The starting design was a 67-residue minibinder directed at a resolvase-like protein from Nocardia.

Target sequence: MTGTPAAIGYLRRDVSKSRQEWDETQLRSLAKRLGYNLRKTIAFGEHTDKPDCRLRTIVARLGVEAVIVPDVRHFEGGAVPAQLVAVVDVITVSPECTYARWADGKLPELSEGAP

Starting binder sequence: SILEYIIEVYDRRGNHLHRIIFPESSPPSYREKREFLAKAKMAVHRMVGPEHKLRVEVKDGKVRIIV

Structure prediction before any mutation:
């Protein structure tokens, strides 16, 4: 029987600012609606070096199936990082959607830019 | 530069429930579309339960899941 899949929440405090408590509440609410066990929420500050890379390392170590974020502005490029979605589903609260892992190695980063 | 293959999820009253996006660098093949649909159904079953019957329809050339 399939157990409840695990997820973690993620936000940057410098993006949430005064809405951080609200954002954390929305992450918990969405996780519950989507059937995830939300283990914890990772909150990075403005001084965190390479936050997207650090998040991917944490996700890989924990082995969770999804990362839930308030919105994509919490990522360095304002978009879901390709290297993150290669290893875990990424779910946004606003707008509410799931960026789903497809098969490992399907994203263009494995092909040379040479091209 | 990144194409997105999107499957929308609605309830039977027509309310939009969720959007599932598969990031792609090129248009997906028929086999890949089958795989995306299967994965989307799994995600929807996590939301509503594995025994819930899902309806798949094509509207305006786009695939949708009806809960």
């Amino acid at each position: 029987m399939t157990g409840t899949p695990a997820a973690i929440g993620y936000l940057r405090r410098d993006v949430s600012k005064s809405r951080q408590e609200w954002d954390e509440t929305q992450l918990r609410s969405l996780a519950k609606r989507l059937g995830y066990n939300l283990r914890k929420t990772i909150a990075f500050g403005e001084h965190t070096d390479k936050p997207d890379c650090r998040l991917r390392t944490i996700v890989a170590r924990l082995g969770v199936e999804a990362v839930i974020v308030p919105d994509v502005r919490h990522f360095e490029g304002g978009a879901v990082p390709a290297q993150l979605v290669a290893v875990v589903d990424v779910i946004t609260v606003s707008p509410e959607c799931t960026y789903a892992r497809w098969a490992d190695g399907k994203l263009p980063e494995l092909s040379e830019g040479a091209p | 530069s990144i194409l997105e293959y999107i499957i929308e999820v609605y309830d039977r009253r027509g309310n939009h429930l969720h959007r599932i996006i598969f990031p792609e660098s090129s248009p997906p093949s028929y086999r890949e579309k089958r795989e995306f649909l299967a994965k989307a159904k799994m995600a929807v079953h996590r939301m509503v339960g594995p025994e819930h019957k899902l309806r798949v329809e094509v509207k305006d050339g786009k695939v949708r899941i009806i809960v």

Every structure and every binding outcome described here was predicted by computation, and none was measured.

The binder laid its second strand alongside a target strand, with backbone hydrogen bonds from binder Arg19 and Ile21 to target Thr98, and from Ile21 to target Ala100. Binder His18 and Phe22 flanked this pairing. The binder's first helix supplied Lys39 and Arg46, both salt-bridged to target Asp89, and Met47, which rested against target Leu34. Binder Glu24, Glu32 and Phe36 gathered around Trp102 in a target loop.

## Variant 1: R19A

R19A, in the binder's second strand, left predicted binding about the same. Alanine gave up the arginine's contact with target Cys97 but kept the backbone hydrogen bond to Thr98 and added one to Glu96. Binder Lys39 also lost its contact with target Ala100. Position 19 seemed to contribute mainly through its backbone. The starting design remained the running best.

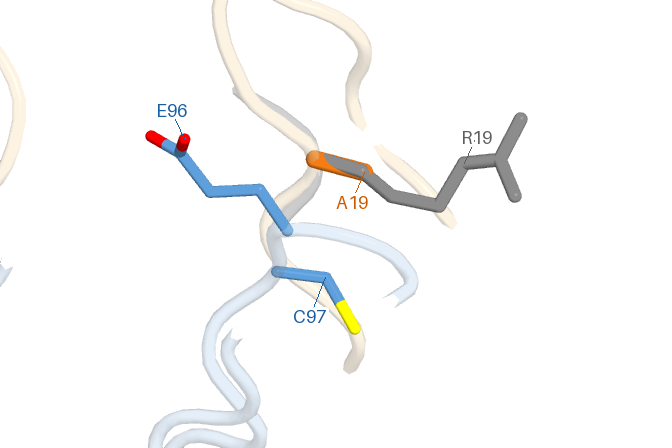
R19A beside target Glu96 and Cys97, with the old side chain in gray, the new one in orange and target residues in blue. The close-ups each come from a single predicted structure, whose polar contacts are dashed; only those that persist from model to model count as bonds in the text.

## Variant 2: R46N

The helix mutation R46N was predicted to impair binding. Arg46 had lain against target Pro5 and Tyr36, hydrogen-bonded to Tyr36 and formed a salt bridge with Asp89. The variant could not be placed reliably on the target, but a short, neutral asparagine would be expected to lack both the reach and the charge for that role.

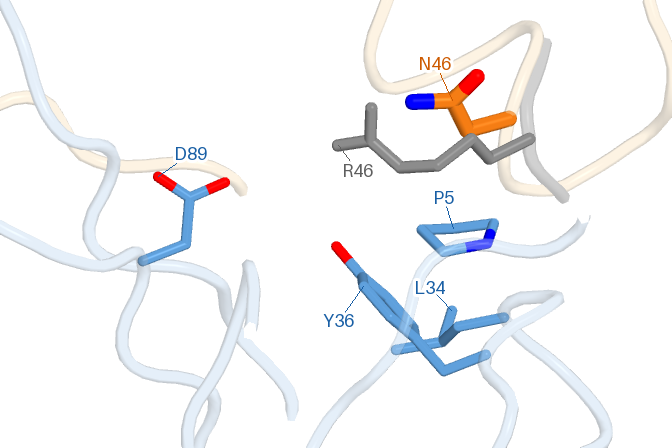
R46N laid onto the earlier design's pose, with target Pro5, Leu34, Tyr36 and Asp89.

## Variant 3: M47F

One residue further along the helix, M47F made no appreciable difference to predicted binding. Phenylalanine met target Leu34 as methionine had, while binder Lys39 lost its contact with target Ala100. Either hydrophobic side chain apparently served beside the leucine, and the mutation was not kept.

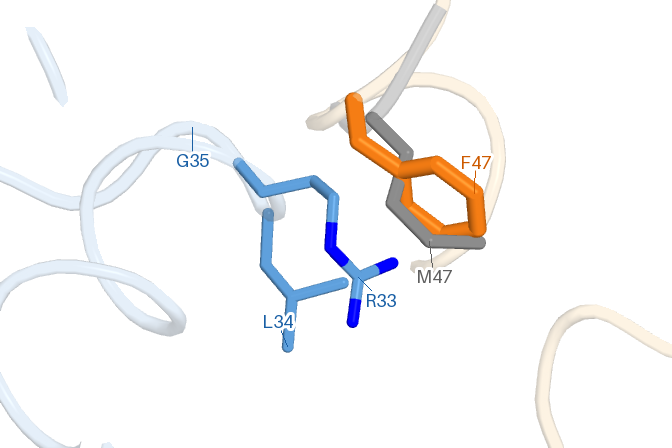
M47F with target Arg33, Leu34 and Gly35.

## Variant 4: P23G

With P23G, at the end of the second strand, predicted binding held level. Proline had only grazed target Val85, Ala100 and Leu107, whereas glycine made a backbone hydrogen bond to Trp102. Glycine's greater flexibility may have offset that bond. Pro23 stayed.

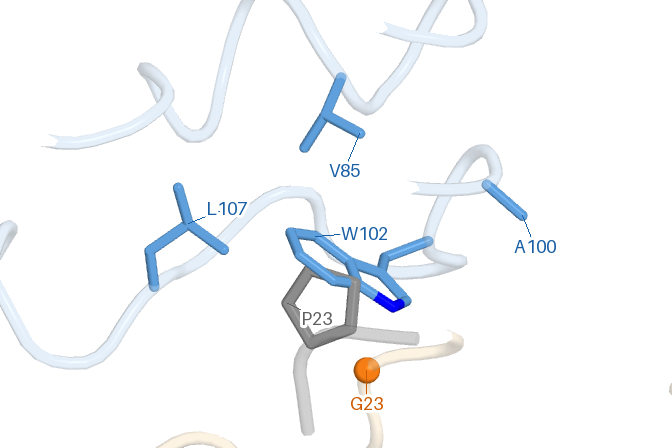
P23G with target Val85, Ala100, Trp102 and Leu107.

## Variant 5: I21Y

I21Y brought a predicted loss. In the middle of the paired strand, Ile21 had fitted against target Cys97 and Tyr99 while its backbone bonded to Thr98 and Ala100. No dependable binding arrangement emerged with tyrosine. Its long ring may have been too bulky for a place suited to a compact, branched side chain.

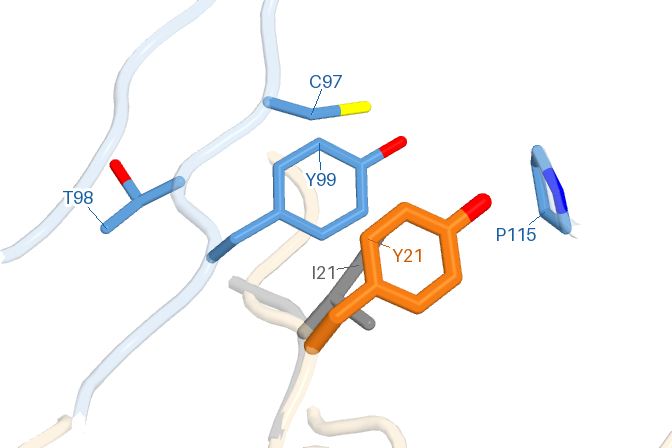
I21Y with target Cys97, Thr98, Tyr99 and Pro115.

## Variant 6: I20E

The neighbouring strand mutation, I20E, was predicted to impair binding severely. Ile20 had made only glancing contact with target Thr98 and Ala100, and the variant's position on the target was uncertain, so the contacts did not explain so large an effect. One possibility is that isoleucine supported the binder's own hydrophobic core, where a charge would be costly.

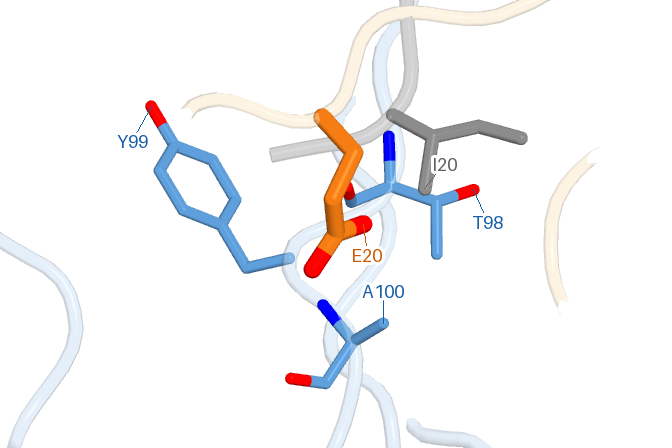
I20E laid onto the earlier design's pose, with target Thr98, Tyr99 and Ala100.

## Variant 7: H18K

H18K, on the same strand, produced a large predicted loss. Histidine had nestled among target Leu34, Glu96 and Cys97, hydrogen-bonding to Glu96 and to both the side chain and the backbone of Thr98. The lysine variant found no well-defined placement. A flexible amine probably could not replace a flat ring able to both donate and accept hydrogen bonds, even with an acidic partner nearby.

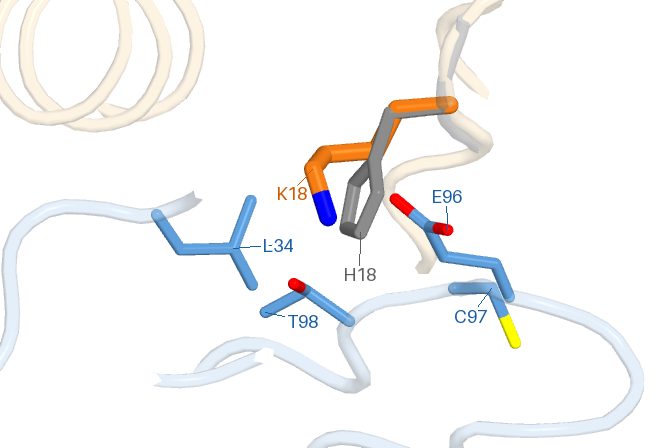
H18K laid onto the earlier design's pose, with target Leu34, Glu96, Cys97 and Thr98.

## Variant 8: E35D

Predicted binding was essentially unchanged by E35D in the binder helix. Glu35 had no consistent contact with the target, while aspartate touched target Trp102. The added contact brought no evident benefit, and the mutation was not carried forward.

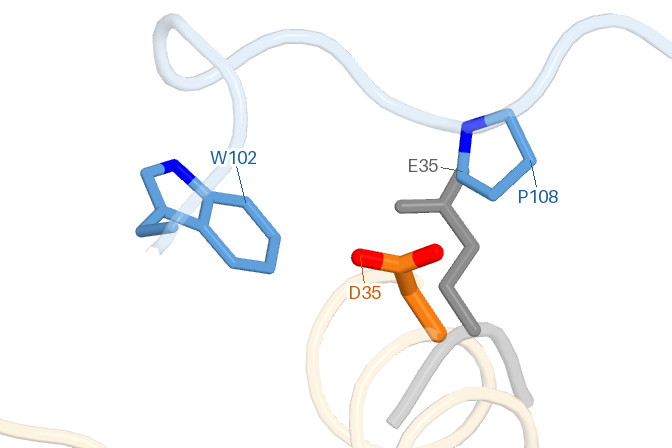
E35D with target Trp102 and Pro108.

## Variant 9: R46M

R46M gave a predicted loss against the running best, still the starting design. Methionine retains much of arginine's length but could not reproduce its hydrogen bond to target Tyr36 or its salt bridge with Asp89, and the modelled complex was unreliable. Together with R46N, this suggested that neither length nor polarity alone was enough.

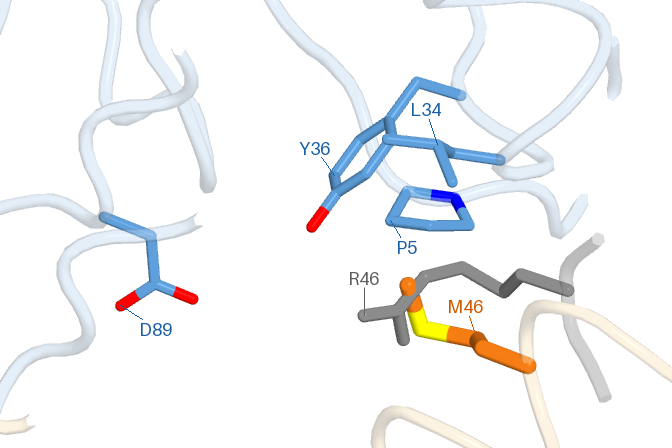
R46M with target Pro5, Leu34, Tyr36 and Asp89.

## Variant 10: Y30E

Y30E, early in the binder helix, was predicted to improve binding. Neither tyrosine nor glutamate touched the target consistently, so the contacts offered no explanation. Glutamate is often favourable near the start of a helix and may have steadied the binder's fold. This variant became the running best.

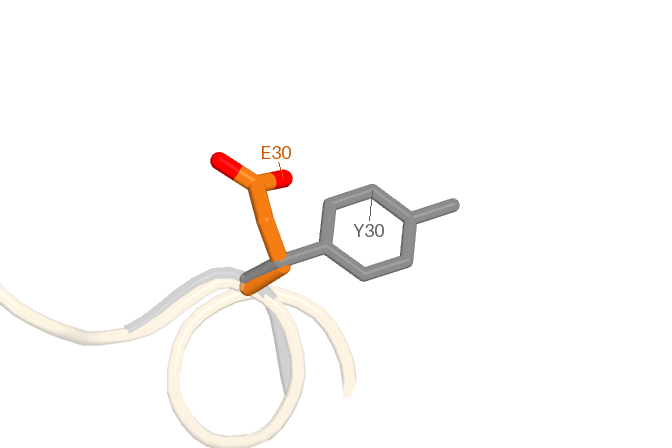
Y30E, with no target residue close enough to be drawn.

## Variant 11: R19Y

Added to the Y30E design, R19Y led to a predicted loss. Tyrosine preserved the contact with target Cys97 and the backbone bond to Thr98, and gained a backbone bond to Glu96, so the contacts did not account for the result. Since alanine had been tolerated earlier, the cost may have come from the aromatic ring more than from removing arginine.

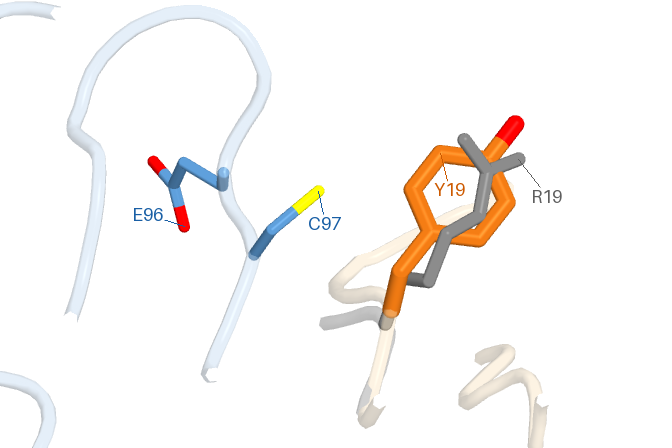
R19Y with target Glu96 and Cys97.

## Variant 12: R46I

R46I was predicted to impair binding. Isoleucine sat against target Pro5 and Gly35, but the hydrogen bond to Tyr36 and the salt bridge with Asp89 were gone. All three replacements at this helix position thus pointed to a need for arginine's charged, hydrogen-bonding tip.

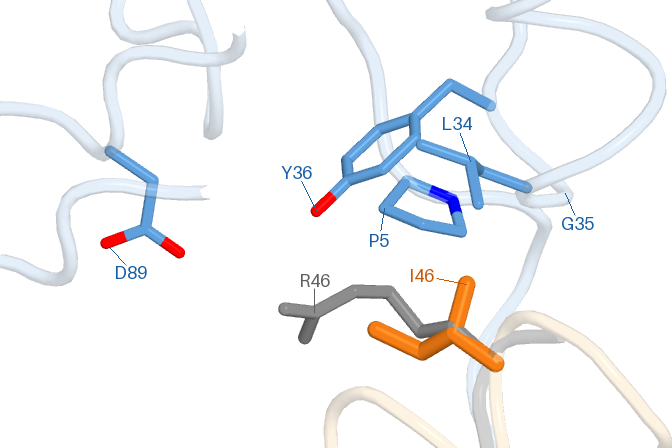
R46I with target Pro5, Leu34, Gly35, Tyr36 and Asp89.

## Variant 13: E35R

The charge reversal E35R had little effect on predicted binding. Neither residue engaged the target steadily, although binder Lys39 lost its contact with target Ala100. Taken with E35D, this suggested that position 35 was fairly indifferent to length and charge. Glu35 was retained.

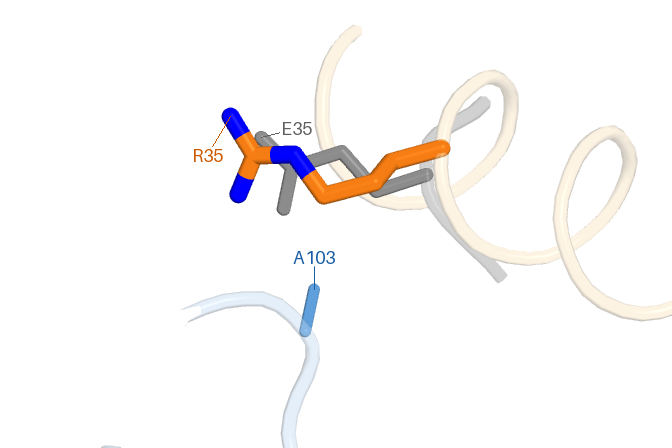
E35R with target Ala103.

## Variant 14: E24D

E24D, in the loop after the binder's second strand, produced a large predicted gain. Glutamate had pressed against target Trp102. Aspartate, one methylene shorter, only brushed it, while binder Phe22 and Ser25 both came into contact with that tryptophan. The shorter side chain plausibly let its neighbours settle around the broad indole ring. E24D joined Y30E in the running best.

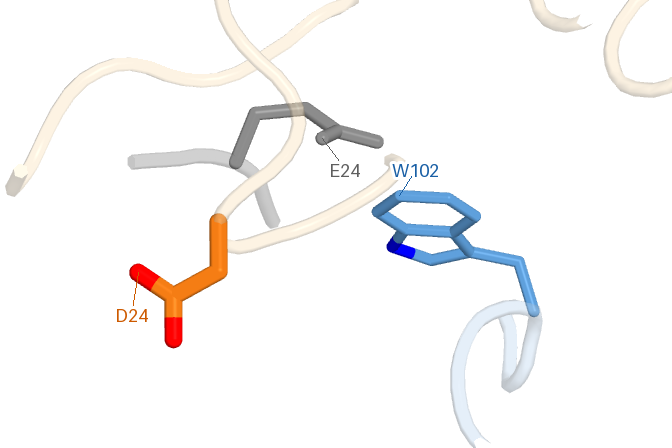
E24D with target Trp102.

## Variant 15: A43L

The helix mutation A43L was predicted to improve binding. Alanine had made no lasting target contact, whereas leucine lightly touched target Tyr36, Asp89 and Thr98, and binder Arg46 gained a salt bridge with target Glu65. Leucine may have filled spare room between the helix and the target and shifted the nearby arginine. It was carried forward with Y30E/E24D.

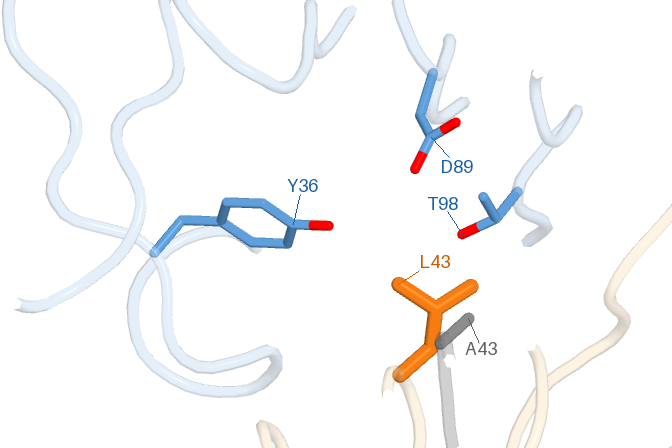
A43L with target Tyr36, Asp89 and Thr98.

## Variant 16: F22M

A predicted loss followed the strand mutation F22M. Phenylalanine had contacted both target Ala100 and Trp102. Methionine kept only Trp102, and binder Pro23 lost the backbone hydrogen bond it had by then formed with that residue. The rigid aromatic ring probably held this end of the strand in place better than a flexible chain did.

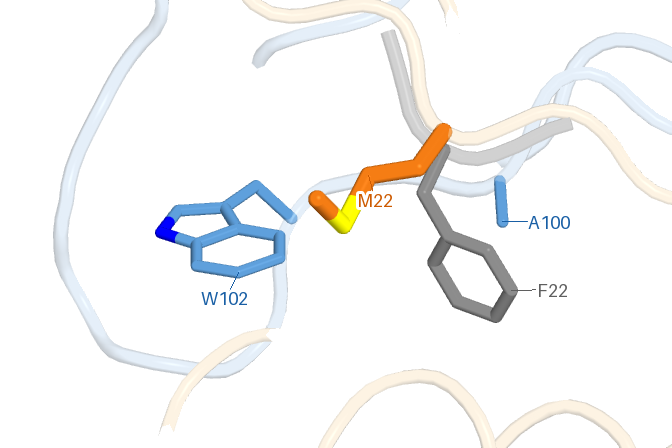
F22M with target Ala100 and Trp102.

## Variant 17: P23L

P23L left predicted binding roughly where it was. In the running best, Pro23 lay against target Val85 and made its backbone bond to Trp102. Leucine exchanged these for a contact with target Tyr99, apparently an even trade, and was not adopted.

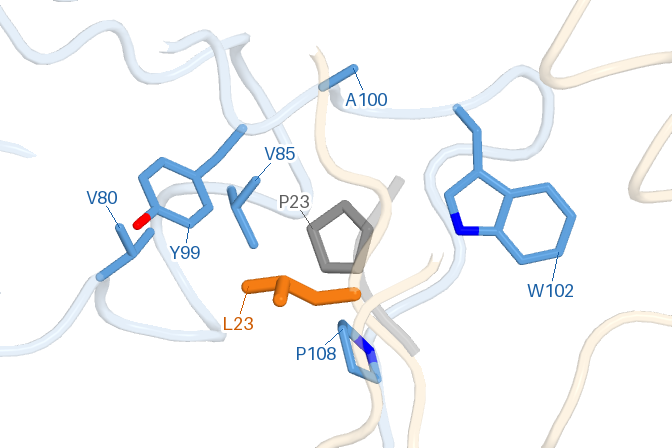
P23L with target Val80, Val85, Tyr99, Ala100, Trp102 and Pro108.

## Variant 18: D24V

The loop mutation D24V gave neither a clear predicted gain nor a loss. Aspartate had skimmed target Trp102 and Leu107, while valine made fuller contact with Trp102. Because a neutral side chain did about as well, aspartate's advantage over glutamate probably lay in its shorter length, with no need for the charge. Asp24 stayed.

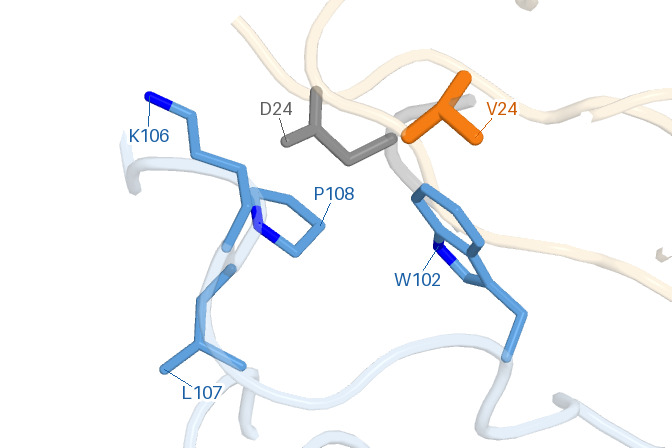
D24V with target Trp102, Lys106, Leu107 and Pro108.

## The final design

The overall best was Y30E/E24D/A43L, which had a confidently modelled interface and was predicted to bind far better than the starting design.

Final binder sequence: SILEYIIEVYDRRGNHLHRIIFPDSSPPSEREKREFLAKAKMLVHRMVGPEHKLRVEVKDGKVRIIV

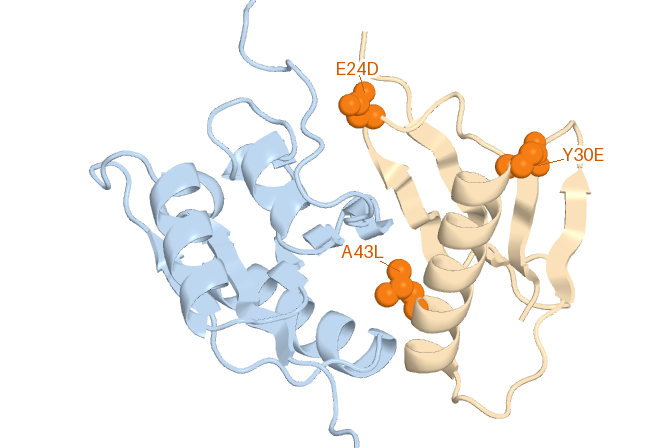
The whole final complex, with the target in pale blue, the binder in pale orange and the side chains of Y30E/E24D/A43L as orange spheres.

## What this target wants from a binder

The predictions favoured a binder strand paired with the backbone of target Thr98 and Ala100. Along it, they preferred histidine at 18 for hydrogen bonds to target Glu96 and Thr98, hydrophobic isoleucines at 20 and 21, and an aromatic ring at 22 spanning target Ala100 and Trp102. A short residue at 24, aspartate or valine, was favoured beside Trp102, which binder Ser25, Glu32 and Phe36 also surrounded in the final design.

On the helix, the predictions favoured leucine over alanine at 43 and, away from the interface, glutamate over tyrosine at 30. They also favoured arginine at 46, which ended up hydrogen-bonded to target Tyr36 and salt-bridged to Glu65. Binder Lys39 held the salt bridge with target Asp89, though it was never varied. Binder positions 23, 35 and 47 tolerated the mutations tried, and 19 accepted alanine.

The changes to avoid, as far as these predictions went, were lysine at 18, a negative charge at 20, a bulky tyrosine at 19 or 21, methionine at 22, the longer glutamate at 24 and an uncharged replacement for Arg46.